# A nanobody against YbeY: side chains at the interface

The target is the rRNA maturation RNase YbeY from Candidatus Shapirobacteria, possibly a single domain of it. The binder is a 122-residue nanobody.

Target sequence: MFSINVNFVDSRTMRRFNKKYRNLDKPTTVLTFYYGEDQVVKDTCLGEVFICLAQAKKQNLTVTKLIIHGFSNLLSQIPAAKLKST

Starting nanobody: DVQLVESGGGSVQAGGSLRLSCAASGRGSAIFRVAWFRQAPGKEREFVVAILVFISSTSYADSVKGRFTISVDNAKDTVYLQMNSLKPEDTAVYYCAALVPDRETGRLYTYWGLGTQVTVSS

The two are predicted to dock like this:
């Protein structure tokens, strides 16, 4: 069983995250941060999903779609070997 | 690259306190997340606490909530773990782990310290 952490941030905070970790000085709707295979163990959190509600509203995206996108993104980063052994 | 050095471990009686430090060198200011894990002999490593450094968002394992507090001194690139009301079951080697973006790609990588022993006697 895998879980994710969902965090809601304002546009200013999202812009600062995007600049610091993606080198893009603008807000966005969602950012995902995978913890890496060393920290992902059985029944633990895969990583962080940050969602900016203000940006989602501007782009007519629902929170549900952004959460699913974030979870799918984090799942895609799990090495195939770990998926087979679970 | 980041190098992590834990310190502050030792032996205390049950009910006592210890303060662990995790000092980062190199790209310490780039750290996204610091977590503490612990491992007792014969057991799997378990999560204790984490902090998302940039927003100071914390999460604690249920077994340590209310007793342990994580904090950051950004000027020293050091993360602290204050452990109060210690119990014998807290005995373990404590490791800090930092999640840091790669300089070129931005992909996050984990860096581990070597660990510090905490022993709590009854």
């Amino acid at each position: 069983m895998f879980s994710i952490n969902v965090n809601f941030v304002d546009s200013r905070t999202m812009r600062r995250f995007n600049k610091k970790y993606r080198n893009l000085d603008k807000p966005t709707t969602v950012l995902t941060f995978y913890y890496g295979e060393d920290q992902v163990v059985k029944d633990t959190c895969l990583g962080e999903v940050f969602i900016c509600l203000a940006q989602a509203k501007k782009q007519n995206l629902t929170v549900t779609k952004l959460i699913i996108h974030g979870f799918s993104n984090l799942l895609s980063q799990i090495p195939a070997a770990k998926l087979k052994s679970t | 690259d980041v190098q992590l050095v834990e310190s502050g471990g030792g032996s205390v009686q049950a009910g006592g306190s210890l303060r662990l430090s995790c000092a980062a060198s190199g790209r310490g200011s780039a750290i996204f997340r610091v977590a503490w894990f612990r491992q007792a002999p014969g057991k799997e490593r378990e999560f204790v606490v984490a902090i998302l450094v940039f927003i100071s968002s914390t999460s604690y394992a249920d077994s340590v909530k209310g007793r342990f507090t994580i904090s950051v001194d950004n000027a020293k690139d050091t993360v602290y773990l204050q452990m109060n009301s210690l119990k014998p079951e807290d005995t373990a080697v404590y490791y800090c782990a930092a999640l840091v973006p790669d300089r070129e790609t931005g992909r996050l990588y984990t860096y581990w310290g070597l660990g510090t022993q905490v022993t709590v006697s009854s």

Numbering runs sequentially along each chain rather than following an antibody scheme. All structures and effects on binding are a prediction model's estimates, not measurements.

In the starting design, CDR1 sets Phe32 against target Tyr21, Phe33, Glu48 and Phe50, while the nanobody's Arg33 reaches target Tyr35 and Gln39. In CDR2, Phe54 lies along a target helix at Arg16, Phe17 and Lys20. CDR3 spans the target's Tyr21, Phe33, Tyr35 and Gln39, and framework residues meet the loop carrying target Asp38 and Gln39.

Each candidate adds one mutation to the reference, the best design up to that point.

## F54L

With F54L in CDR2, predicted affinity rises. Like the phenylalanine, leucine touches target Arg16 and Phe17, but it exchanges target Lys20 for Tyr21 and adds a backbone hydrogen bond to Arg16. Elsewhere, the binder's Ile31 gains a backbone bond to target Tyr21 and its Phe32 reaches target Phe17, while its Phe37 and Ile55 lose contacts. The smaller hydrophobic group may let the loops settle closer to the helix. This candidate becomes the reference.

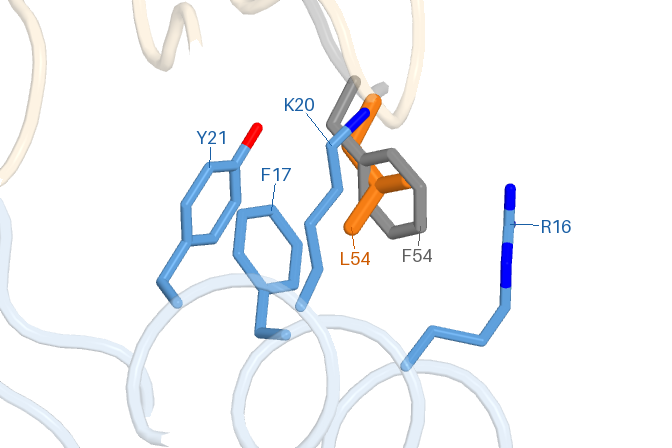
F54L beside target Arg16, Phe17, Lys20 and Tyr21, with the old side chain gray, the new one orange and target residues blue. Dashes in these pictures mark polar contacts in a single prediction; the description keeps to bonds found in a majority of the models.

## R33P

The CDR1 mutation R33P comes out far behind in the prediction. Arginine rests against target Tyr35, whereas the proline candidate cannot be placed reliably on the target. Proline removes a long, charged side chain and constrains the backbone, and either could be responsible. Arg33 stays.

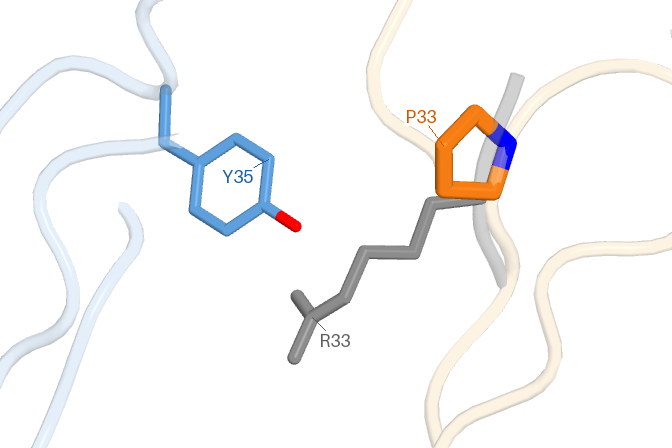
R33P overlaid on the reference pose, near target Tyr35.

## L54N

L54N, in CDR2, is predicted to weaken binding sharply. Leucine lies against target Arg16, Phe17 and Tyr21; with asparagine, the model finds no convincing arrangement. The two side chains are similar in size, which suggests that this partly aromatic surface needs a nonpolar partner. Leucine is kept.

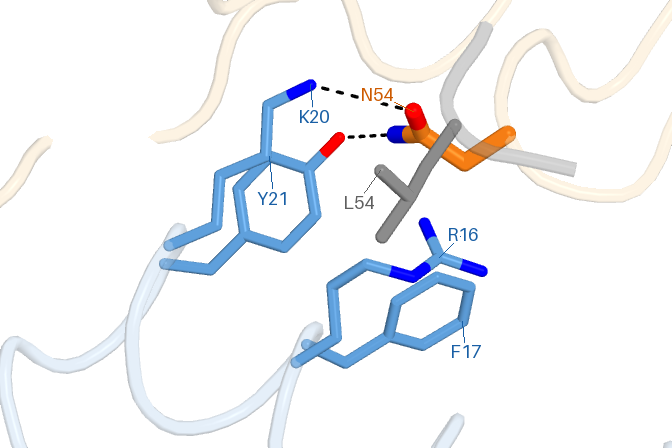
L54N with target Arg16, Phe17, Lys20 and Tyr21.

## Y109L

Y109L in CDR3 leaves predicted affinity about level. Neither tyrosine nor leucine touches the target consistently, so the ring appears to contribute little to recognition. The reference is unchanged.

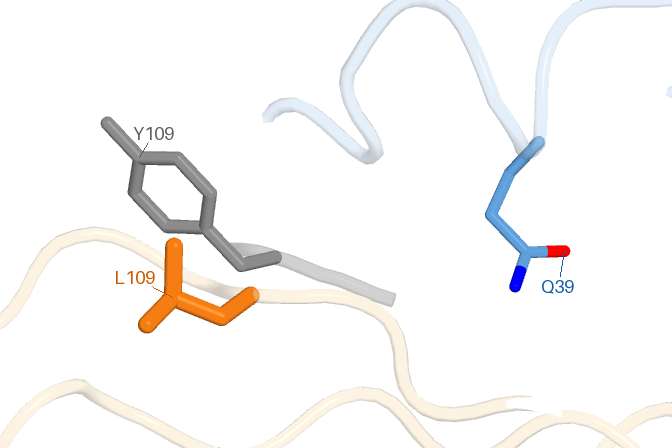
Y109L, shown with target Gln39.

## R33M

R33M, in CDR1, is expected to reduce affinity greatly. Arginine's contact with target Tyr35 gives way to an uncertain placement of the whole nanobody. Methionine is long and flexible and leaves the backbone free, so the missing charged, hydrogen-bonding tip is a plausible cause, one that would also apply to proline. The mutation is dropped.

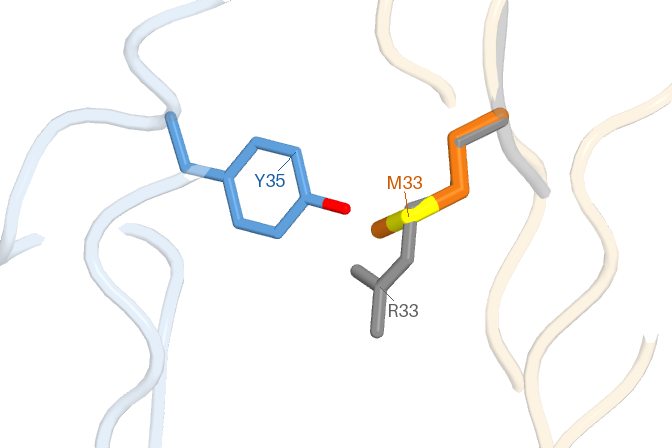
R33M superimposed on the reference pose, beside target Tyr35.

## R107S

The CDR3 mutation R107S makes no appreciable difference to the prediction. Arginine only grazes target Gln77, and serine has no persistent partner. Such a marginal contact seems dispensable, but removing it gains nothing, and Arg107 remains.

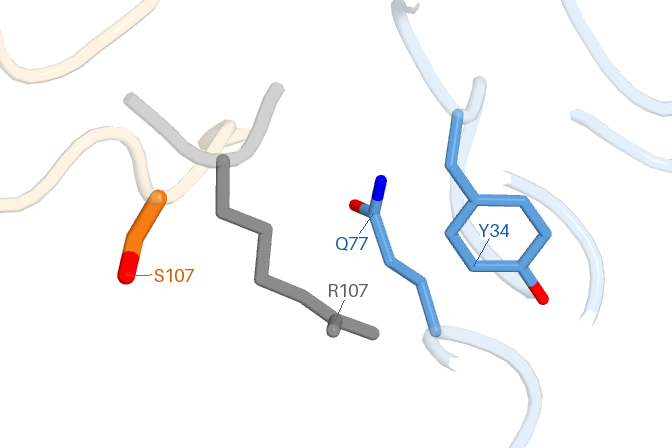
R107S with target Tyr34 and Gln77.

## T110H

With T110H in CDR3, predicted binding holds roughly steady. Threonine touches target Gln39. Histidine keeps that contact, adds a hydrogen bond to the same residue and reaches target Asp38. Polar contacts on a loop compete with water, which may explain why they bring no net benefit. Threonine is retained.

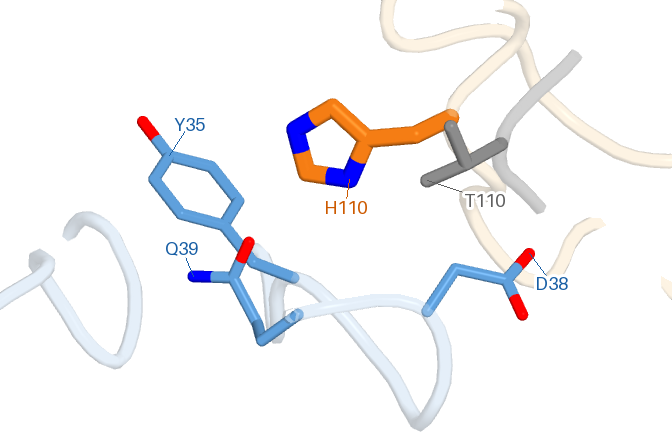
T110H near target Tyr35, Asp38 and Gln39.

## F32N

Predicted affinity falls steeply with F32N in CDR1. The phenylalanine sits among target Phe17, Tyr21, Phe33, Glu48 and Phe50, and the asparagine candidate has no dependable binding mode. A small amide probably cannot fill this largely aromatic site or make up for the water it sheds. The reference stands.

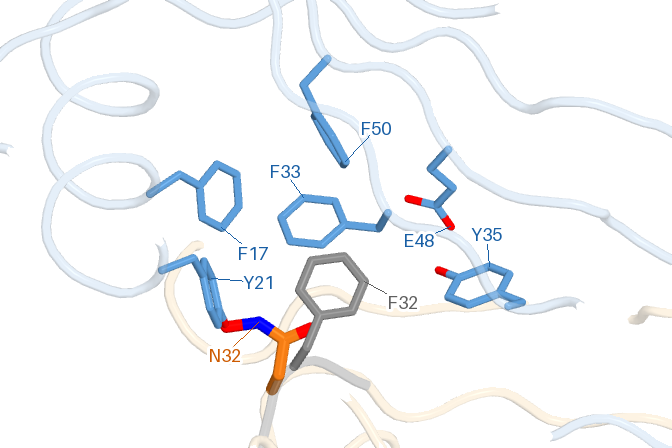
F32N amid target Phe17, Tyr21, Phe33, Tyr35, Glu48 and Phe50.

## E104R

E104R, a charge reversal in CDR3, comes out ahead in the prediction. Glutamate has no stable target contact, and arginine merely brushes target Arg22. The larger changes are nearby: the binder's Arg103 gains a backbone hydrogen bond to target Arg22, its Gly106 pairs backbone to backbone with target Tyr34, and its Pro101 reaches target Phe33. In CDR2, Leu54 loses touch with target Tyr21.

Bringing two arginines together offers no obvious attraction, so the benefit probably comes indirectly, from a repositioned loop. This candidate is the new reference.

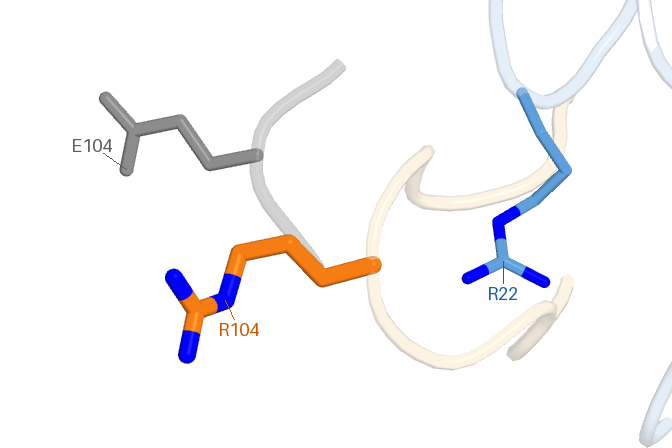
E104R near target Arg22, with the earlier binder laid onto the new pose.

## T110L

T110L in CDR3 is expected to hurt binding badly. Threonine now touches target Val40, and leucine contacts both that residue and target Asp38. Farther away, the binder's Phe32 loses target Phe17, and its Leu54 gives up target Arg16, hydrogen bond included, while regaining Tyr21. Since the larger but polar histidine was tolerated earlier, a nonpolar group beside the aspartate may be what unsettles the fit. Thr110 stays.

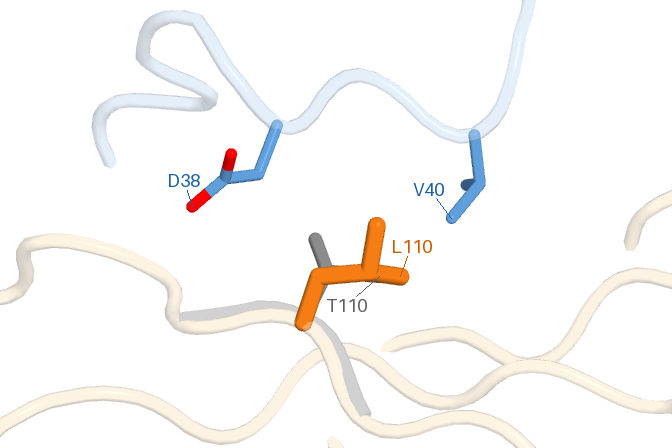
T110L beside target Asp38 and Val40.

## L99F

The CDR3 mutation L99F is predicted to weaken binding. Leucine nestles against target Tyr35 and Val40; phenylalanine loses both and only skims target Gln39. The rigid ring apparently fits this space less well than a branched aliphatic chain, and it is not carried forward.

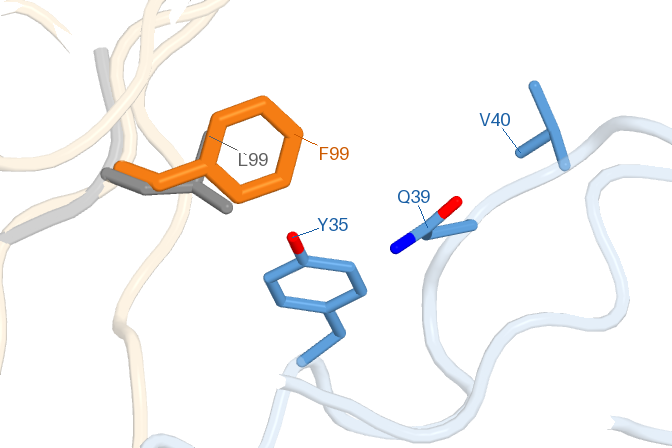
L99F with target Tyr35, Gln39 and Val40.

## P101D

With P101D in CDR3, predicted affinity drops a long way. Proline lies against target Tyr21 and Phe33, while aspartate leaves the modelled complex poorly defined. The mutation both puts a charge against aromatic rings and frees a constrained backbone, and this candidate cannot separate the two effects. Proline is kept.

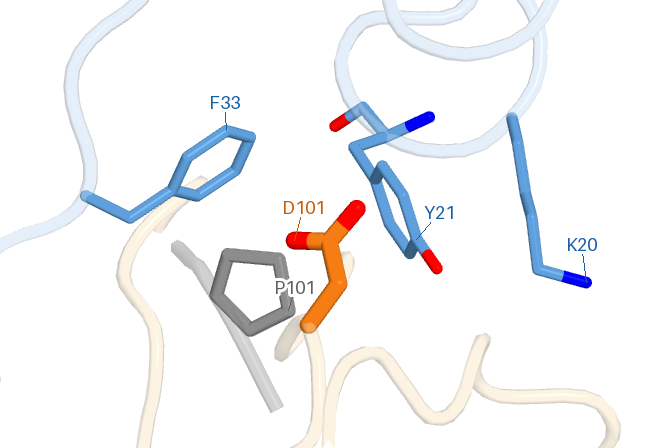
P101D laid onto the reference pose, near target Lys20, Tyr21 and Phe33.

## L54F

L54F, which restores the original CDR2 residue, comes out far behind in the prediction. Both side chains touch target Arg16, Phe17 and Lys20 in this background, but phenylalanine loses the backbone hydrogen bond to Arg16. The bond from the binder's Arg103 backbone to target Arg22 also disappears. As with the first candidate, the inference is that the ring's bulk hinders a close approach to the helix. Leu54 remains.

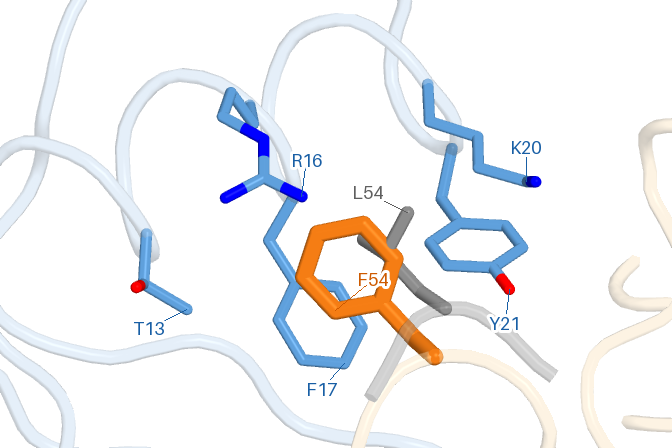
L54F with target Thr13, Arg16, Phe17, Lys20 and Tyr21.

## R33K

R33K in CDR1 is expected to enhance affinity. In the current reference, arginine touches and hydrogen-bonds to target Tyr35 and forms a salt bridge with target Glu48. Lysine preserves the tyrosine interactions without the salt bridge, so the contacts do not explain the gain. Taken with proline and methionine, the result suggests that a positive, hydrogen-bonding tip matters here, and the smaller one may fit more easily. This candidate takes over as the reference.

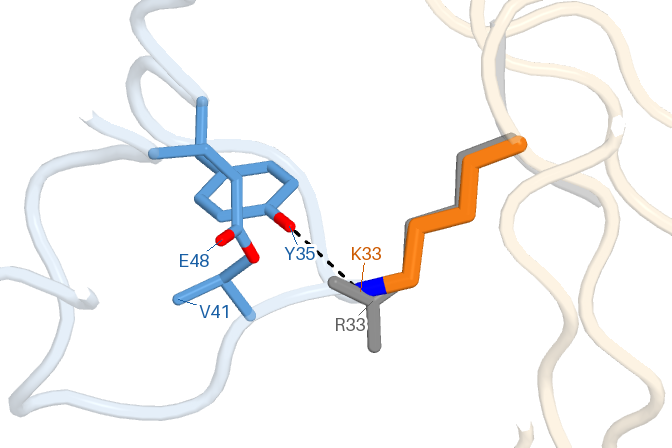
R33K near target Tyr35, Val41 and Glu48.

## F32I

Predicted affinity falls heavily with F32I in CDR1. Isoleucine holds on to target Tyr21 and Phe33 but loses phenylalanine's contacts with target Phe17, Glu48 and Phe50. The binder's Leu54 also shifts from target Arg16 and Lys20 to Tyr21, losing its backbone hydrogen bond. New contacts from binder Ala35 to target Val40 and binder Leu52 to target Phe50 do not compensate. Hydrophobicity alone seems insufficient: like asparagine, isoleucine lacks the ring's breadth. Phe32 is retained.

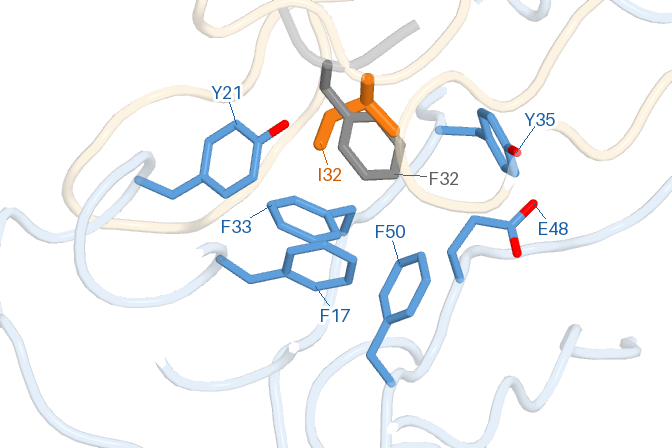
F32I among target Phe17, Tyr21, Phe33, Tyr35, Glu48 and Phe50.

## I31P

I31P, in CDR1, is predicted to weaken binding severely. The position keeps its backbone hydrogen bond to target Tyr21, and the binder's Phe32 gains target Tyr35. However, backbone bonds from binder Ser29 to target Lys20 and from binder Thr105 to target Gln77 are lost. Proline's restricted geometry may distort CDR1 and shift the wider interface. The mutation is not adopted.

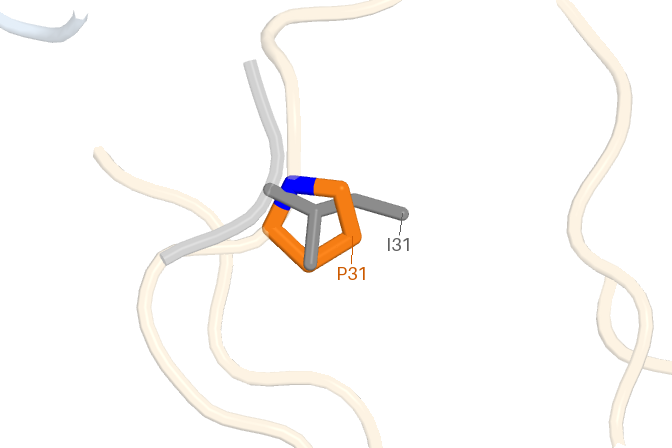
Close-up of I31P, with no target residue near enough to be drawn.

## The resulting design

The best design combines F54L, E104R and R33K. It comes out far ahead of the starting nanobody in the prediction, and its interface is modelled with confidence.

Final nanobody: DVQLVESGGGSVQAGGSLRLSCAASGRGSAIFKVAWFRQAPGKEREFVVAILVLISSTSYADSVKGRFTISVDNAKDTVYLQMNSLKPEDTAVYYCAALVPDRRTGRLYTYWGLGTQVTVSS

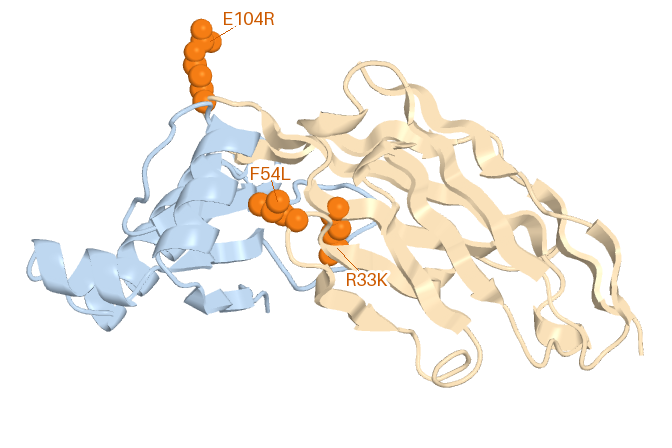
The whole final complex, with the target pale blue, the nanobody pale orange and the side chains that differ from the start shown as orange spheres.

## What this target wants from a binder

The predictions favor close cover of the target's aromatic surface, with side chains matched in shape. The binder's Phe32 is central, spanning target Phe17, Tyr21, Phe33, Glu48 and Phe50. Binder position 54 does best with leucine, nonpolar yet compact, against the target helix. In CDR3, Pro101 suits target Tyr21 and Phe33, and Leu99 suits target Tyr35 and Val40. Binder position 33 favors a positive side chain beside target Tyr35, with lysine ahead of arginine.

Backbone hydrogen bonds surround this core: from binder Ser29, Ile31 and Leu54 to the target helix, and from binder Gly106 and Leu108 to target Tyr34. At binder position 104, arginine is favored over glutamate, apparently through its effect on the loop. Position 110 accepts polar threonine or histidine, while the mutations tried at 107 and 109 matter little.

The predictions argue against proline at binder position 31, smaller side chains at 32, uncharged ones at 33, asparagine at 54, phenylalanine at 54 or 99, aspartate at 101 and leucine at 110. An added contact is not enough to justify a mutation, especially when it comes at the cost of the aromatic core or the backbone bonds around it.